Side-chain changes in a minibinder against a PadR family regulator

The target was a PadR family transcriptional regulator from Paraburkholderia.

Target sequence: MHAIVHALSLTGPVKADKSLSSHIDLTILAALDKQPMHGYALIAHLREVSDGLFDFPEGTIYPVLHALEQKGFVESDWEIGESGRKRRSYSITAAGKTELAGKAARWAQFSKAIDRFLRAAKVPKKA

Starting sequence of the 64-residue minibinder: PSELEIVKGLLEELYEMVKYIAELNRSEGAKRRLYAALRMIEAWIREAERMIAEERRAKAARGQ

Computed backbone of the complex, before any changes:
């Protein structure tokens, strides 16, 4: 039986209009949950852990970081690097960890539903 | 909505997520990989549609 699909129908659908930017939120929060990072390190980290699939420009990443900071999920401090340049170091907050856990749980339920469908439908899986 | 209709909606959301990631990506190699994934998700959506139509025909044939 498709109990997971039934449970997802009771929790409601993911909002379509902003769901994709909130998935970028998930990847950023997950990265910062490992350690604080400045923006360039975060961009490089996302690229590395995704095998190049999350290769986002600064113009995409910094507005998302700003929005997460405004929501209280991320905080930042200015640091002086060894070159003398100012850099922002970003870290996840307690509220951010709670948000990450919720988004990760929804993603896990979503992934299970799709995987069950793919097994039943006998279609090609992702390579 | 039926279980298959719920899954089709989830696949449509997955399609839009991957498309957005592909459009934002700087790397042409990554874009090609993501566009290939989009074609696979389209095939999954078409199969879900086919299964929904078959389910409806089977119900109609049994008077249910």
């Amino acid at each position: 039986m498709h109990a997971i699909v039934h449970a997802l129908s009771l929790t409601g659908p993911v909002k379509a209009d902003k769901s994709l930017s909130s998935h970028i939120d998930l990847t950023i929060l997950a990265a910062l949950d490992k350690q604080p990072m400045h923006g360039y390190a975060l961009i490089a980290h996302l690229r590395e852990v995704s095998d190049g699939l999350f290769d986002f420009p600064e113009g995409t990443i910094y507005p998302v970081l700003h929005a997460l900071e405004q929501k209280g999920f991320v905080e930042s401090d200015w640091e002086i690097g060894e070159s003398g340049r100012k850099r922002r170091s970003y870290s996840i907050t307690a509220a951010g960890k709670t948000e990450l856990a919720g988004k990760a749980a929804r993603w896990a339920q979503f992934s299970k539903a799709i995987d069950r469908f793919l097994r039943a439908a006998k279609v090609p899986k992702k390579a | 909505p039926s279980e298959l209709e719920i899954v089709k909606g989830l696949l449509e959301e997955l399609y839009e997520m991957v498309k957005y990631i592909a459009e934002l990506n700087r790397s042409e190699g990554a874009k090609r990989r993501l566009y290939a994934a989009l074609r696979m998700i389209e095939a999954w959506i078409r199969e879900a549609e086919r299964m929904i139509a078959e389910e409806r025909r089977a119900k109609a044939a049994r008077g249910q």

All structures and effects described here were computed by a predictive model rather than measured, and real binding may differ.

The first variant, M40Y+W44I, was predicted to impair binding relative to the starting design, which served as the baseline. On the binder's second helix, M40 had rested against target P124, K125 and K126, while W44 had touched target L118 and V123 and hydrogen-bonded to the P124 backbone. The variant could not be placed reliably. Isoleucine lacks tryptophan's broad ring and side-chain donor, although either edit could have been responsible.

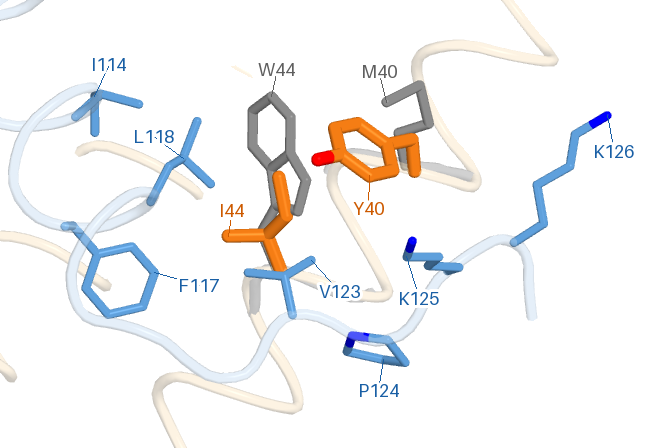
W44I+M40Y near target L118, V123 and P124, with old side chains gray, new ones orange and target residues blue. In every panel, a dashed line is a polar contact in that particular model; the description keeps to bonds found in a majority of the models.

L10N+R33K was also predicted to impair binding. Binder L10, on the first helix, had met target F110, and binder R33, on the second, had formed a salt bridge and hydrogen bond with target D51. No dependable arrangement emerged, perhaps because polar asparagine suited the aromatic surface poorly, or because lysine kept arginine's charge without its geometry.

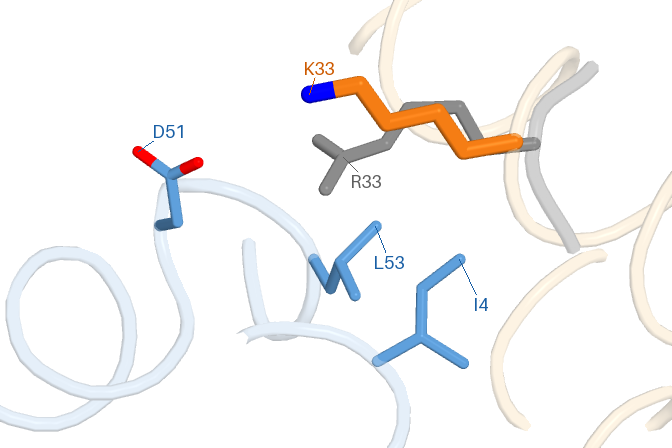
R33K beside target D51 and L53.

With I6R+L10F, predicted binding was essentially unchanged. Arginine gave up the contact with target V5, and phenylalanine stayed against target F110, which binder L14 no longer reached. Position 10 apparently had room for a ring.

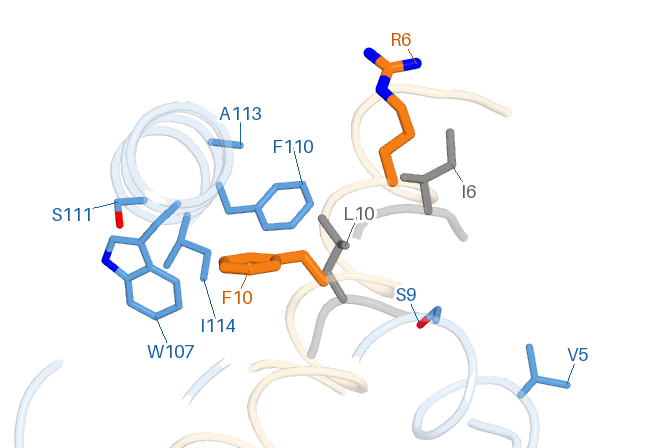
L10F+I6R near target V5, F110 and I114.

M17H+R26V made little difference to predicted binding. Histidine exchanged methionine's packing against target H23 and W107 for a hydrogen bond to H23. In the binder's loop, valine retained only target P57, losing arginine's bonds to target D55 and F56. Those interactions were either dispensable or offset by the histidine.

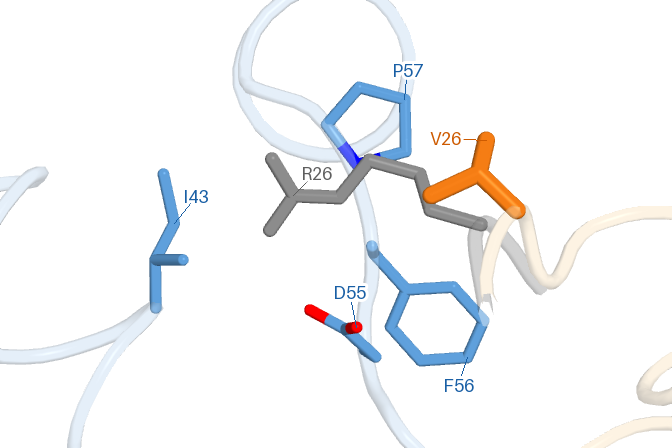
R26V beside target D55, F56 and P57.

L10M+E16P was predicted neither to improve nor to impair binding. Methionine preserved the nonpolar contact with target F110, and proline replaced a glutamate that had only grazed target L20. Binder L11 and Y20 lost target F117 and I24, respectively, at no evident cost.

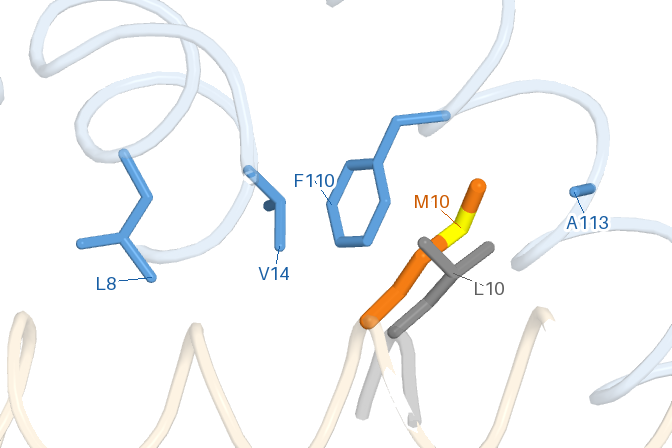
L10M near target L8 and F110.

The pair L10N+E16W was predicted to impair binding, and its position on the target was uncertain. This second setback with asparagine suggested that target F110 needed a hydrophobic partner, though the bulky tryptophan at the interface edge may have contributed.

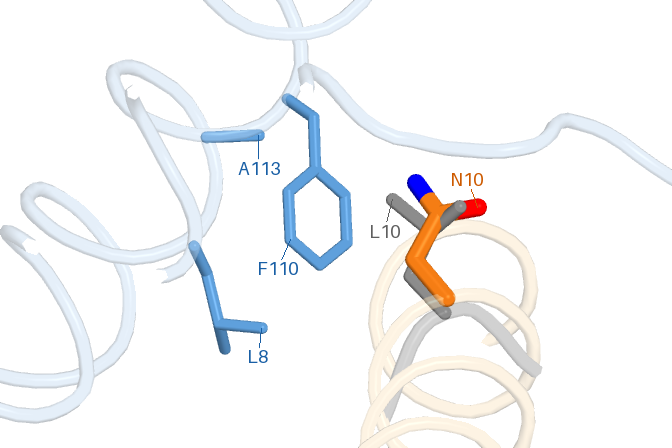
L10N near target L8, F110 and A113.

E3P+L10I left predicted binding about level. The branched isoleucine reached target I114 as well as F110, while binder L14 lost the latter. Proline removed the faint contacts of binder E3 with target M1, H2 and V5. The starting design remained the baseline.

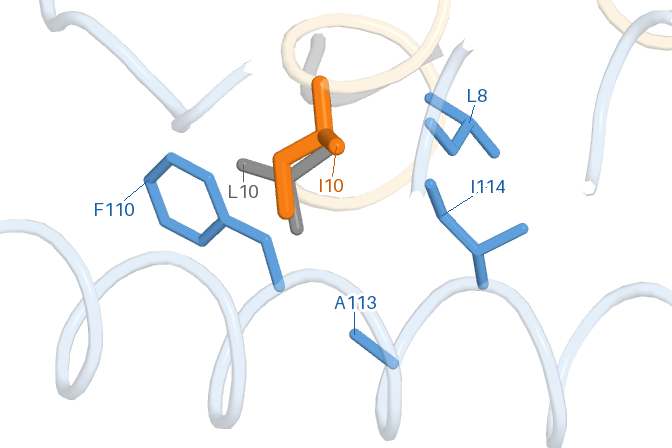
L10I beside target F110 and I114.

L10I+Y20G was predicted to improve binding and became the baseline. Isoleucine again spanned target F110 and I114, and binder L14 moved from target F110 to W107. Glycine surrendered tyrosine's packing on target L20 and I24, merely brushing the former. The contacts did not clearly explain the gain: removing tyrosine may have helped, or E3P may previously have masked a benefit of isoleucine.

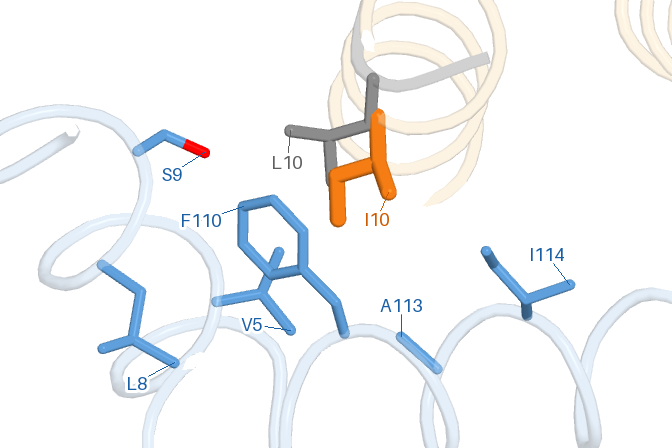
L10I among target L8, F110, A113 and I114.

Against this baseline, L34N+W44Y was predicted to impair binding. Asparagine scarcely reached target L53, formerly leucine's hydrophobic partner. Tyrosine lost the hydrogen bond to target P124 and picked up target M1, I4, F117 and A121 as the binder shifted. Binder L11, L14 and L24 each lost a partner too, so the new contacts seemingly did not repay the displacement.

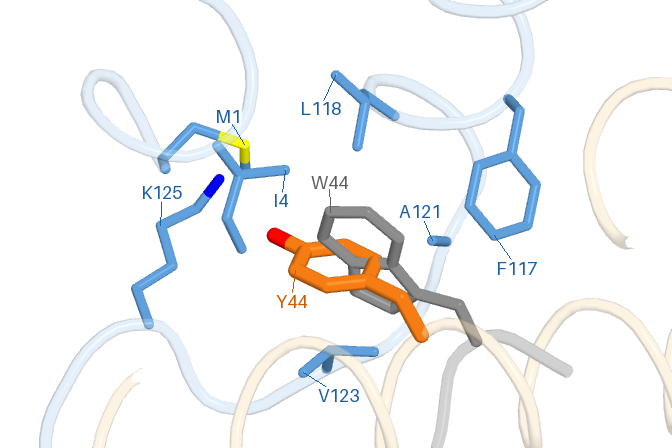
W44Y among target M1, I4, F117, L118 and V123.

E13F+M17W was predicted to improve binding greatly, and both edits were carried forward. Where glutamate had only skimmed the surface, phenylalanine packed against target V14, A16, W107 and F110. Tryptophan kept methionine's contact with target W107, added target F54 and hydrogen-bonded to the backbone of target H23, which binder I21 now also touched. Both rings plausibly complemented this aromatic patch, but their contributions could not be separated.

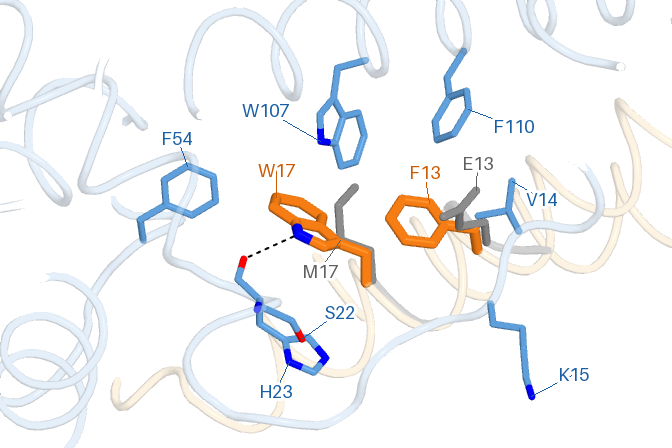
E13F+M17W near target V14, H23, F54, W107 and F110.

For I10W+E47M, the prediction was severely impaired binding. Tryptophan kept target L8 and F110 but traded I114 for I4 and A113, whereas methionine met target F117 and A121 just as glutamate had. Since phenylalanine had been tolerated earlier, tryptophan may have exceeded the space now available at position 10, although the contacts alone did not account for so large a loss.

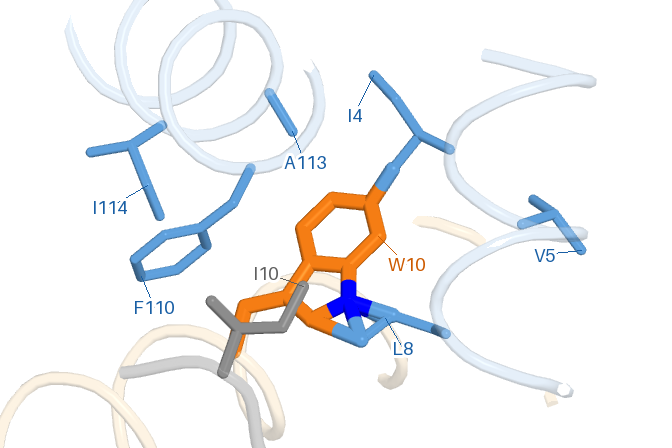
I10W among target I4, L8, F110 and I114.

W44R+M51G was predicted to impair binding sharply. Binder W44 had covered target I114 and L118, and binder M51 had covered target F117 and A121, but the variant had no credible placement. Arginine brought charge to a nonpolar patch, while glycine removed a side chain and may have loosened the helix.

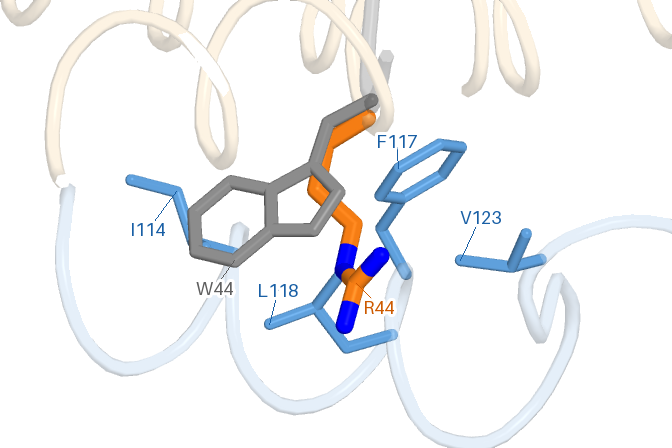
W44R, superimposed on the earlier design's pose, near target I114, F117 and L118.

E3Y+G9P was predicted to improve binding, giving a new baseline. Glutamate had touched target V5 and formed a salt bridge with target R116. Tyrosine instead lay against target M1, R116 and F117 and hydrogen-bonded to the backbone at A113 and F117, while binder W44 also gained target F117. Proline, replacing a glycine with no stable partner, only grazed target L8. Tyrosine's ring and hydroxyl thus offered the readier explanation, though proline could have altered the helix.

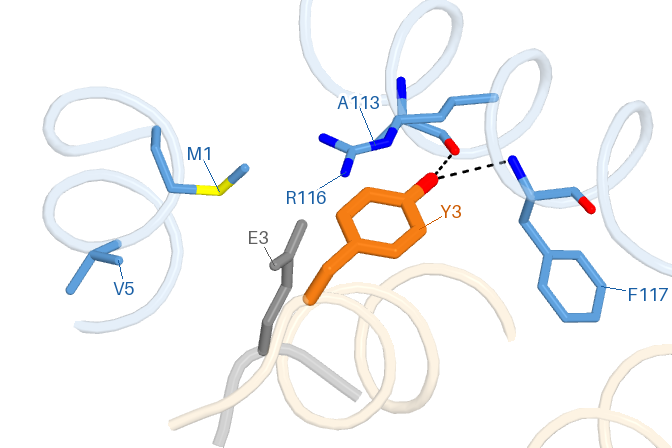
E3Y beside target M1, A113, R116 and F117.

Binding was predicted to be greatly impaired by L11A+R26Y. Binder L11 had packed against target I114 and F117, and binder R26 had paired with target D55 while lying near the like-charged target R47. No reliable complex was obtained. Because a valine variant at position 26 had been tolerated, shortening L11 was the likelier cause, though tyrosine might also have fitted the loop poorly.

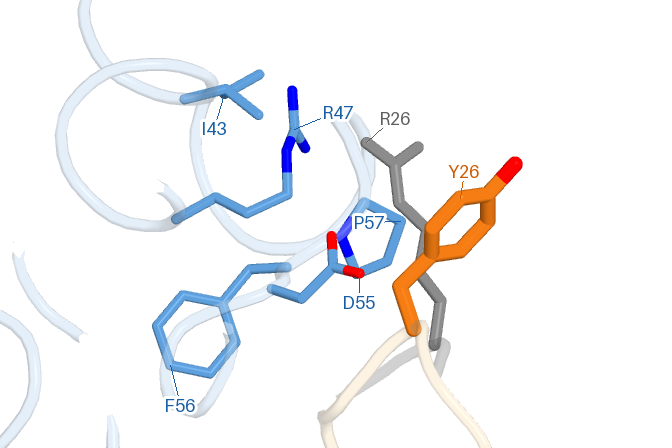
R26Y near target R47, D55 and P57.

M40I+W44Y was likewise predicted to impair binding substantially. Isoleucine lost methionine's hold on target P124, K125 and K126. Tyrosine retained target F117, L118 and V123 and added A121, but lost K125 and the hydrogen bond to P124. Together the edits appeared to release the target's C-terminal tail despite preserving an aromatic ring.

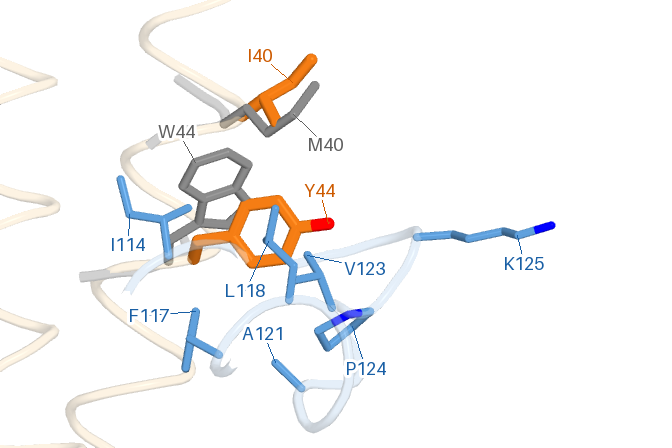
W44Y+M40I near target L118, V123, P124 and K125.

I21R+R33A produced a large predicted impairment of binding. Binder I21 had nestled among target H23, F54 and F56, a largely aromatic site probably ill suited to arginine's charge. Alanine, meanwhile, could not reproduce the salt bridge from binder R33 to target D51. The variant's placement was too uncertain to distinguish these explanations.

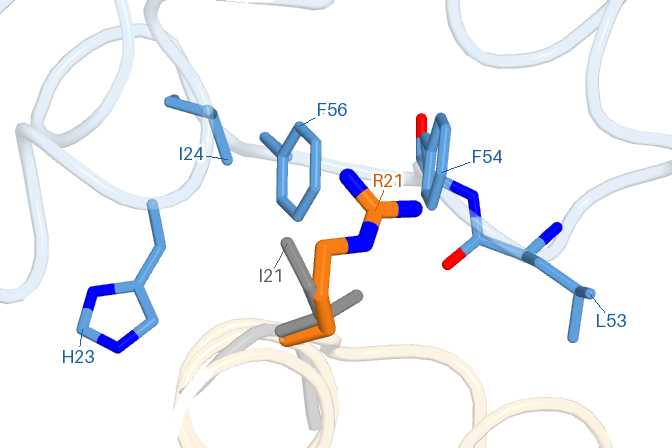
I21R, superimposed on the earlier design's pose, near target H23, F54 and F56.

Y3E+F13E, which restored two original glutamates, was predicted to impair binding. Binder E3 made only a glancing contact with target R116, without tyrosine's hydrogen bonds, and binder E13 kept target F110 but lost W107. This supported the value of at least one of the two rings.

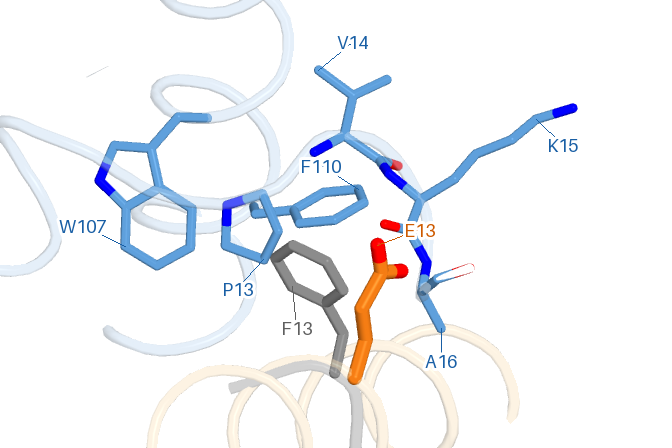
F13E beside target V14, W107 and F110.

V7R+L11F was predicted to impair binding heavily. Binder V7 had sat against target A113 and F117, next to binder L11 on target I114 and F117. The variant found no convincing position, suggesting that these closely packed helices could not accommodate the charge, the added bulk or both.

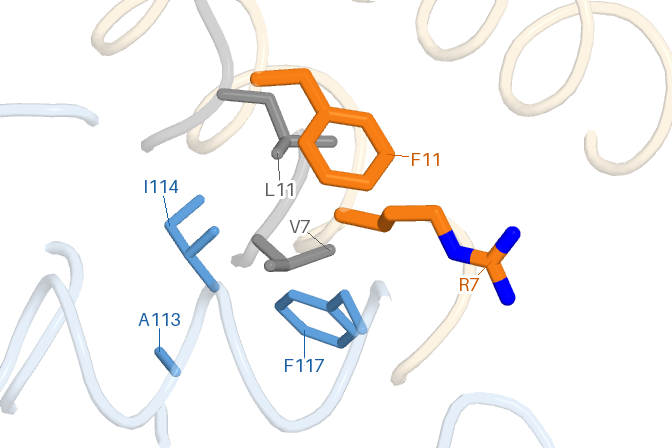
L11F+V7R beside target A113, I114 and F117.

I6L+L24F had no appreciable effect on predicted binding and was not retained. Leucine at position 6 lost target I4 and L8 and only brushed the target's L10. Phenylalanine met the same target L20, F56 and T60 as its predecessor, so this site seemed to accept either hydrophobic shape.

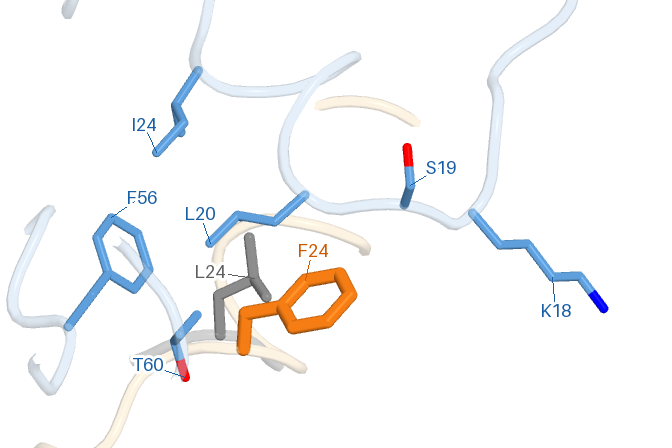
L24F among target L20, F56 and T60.

The best design overall was the baseline established by E3Y+G9P. It carried E3Y+G9P+L10I+E13F+M17W+Y20G, which together were predicted to improve binding greatly over the start, with a confidently modelled interface.

Final sequence: PSYLEIVKPILEFLYEWVKGIAELNRSEGAKRRLYAALRMIEAWIREAERMIAEERRAKAARGQ

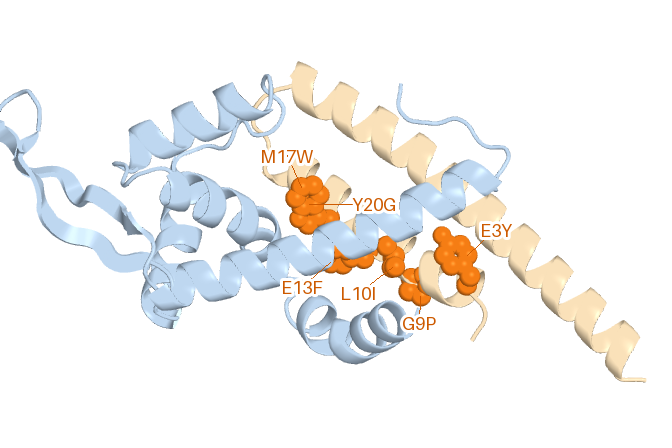
The final complex, with the target pale blue, the binder pale orange and side chains that differ from the start as orange spheres.

Overall, the predictions favored a hydrophobic first helix with aromatic residues at selected sites: binder Y3 against target R116 and F117, and binder F13 and W17 around target W107. Among them, aliphatic binder V7, I10 and L11 covered the target helix from F110 to F117, while binder I21 met target F54 and F56. On the second helix, the favored designs kept R33 and L34 beside target D51 and L53, and a flexible M40 and hydrogen-bonding W44 against the target's tail. Binder positions 6, 20 and 24 appeared more permissive, and the salt bridge from binder R26 was not always required. Because edits came in pairs, these assignments remained inferences. The predictions disfavored variants that put polar or charged side chains at binder positions 7, 10, 21, 34 or 44, enlarged position 10 to tryptophan, or replaced binder L11 or W44.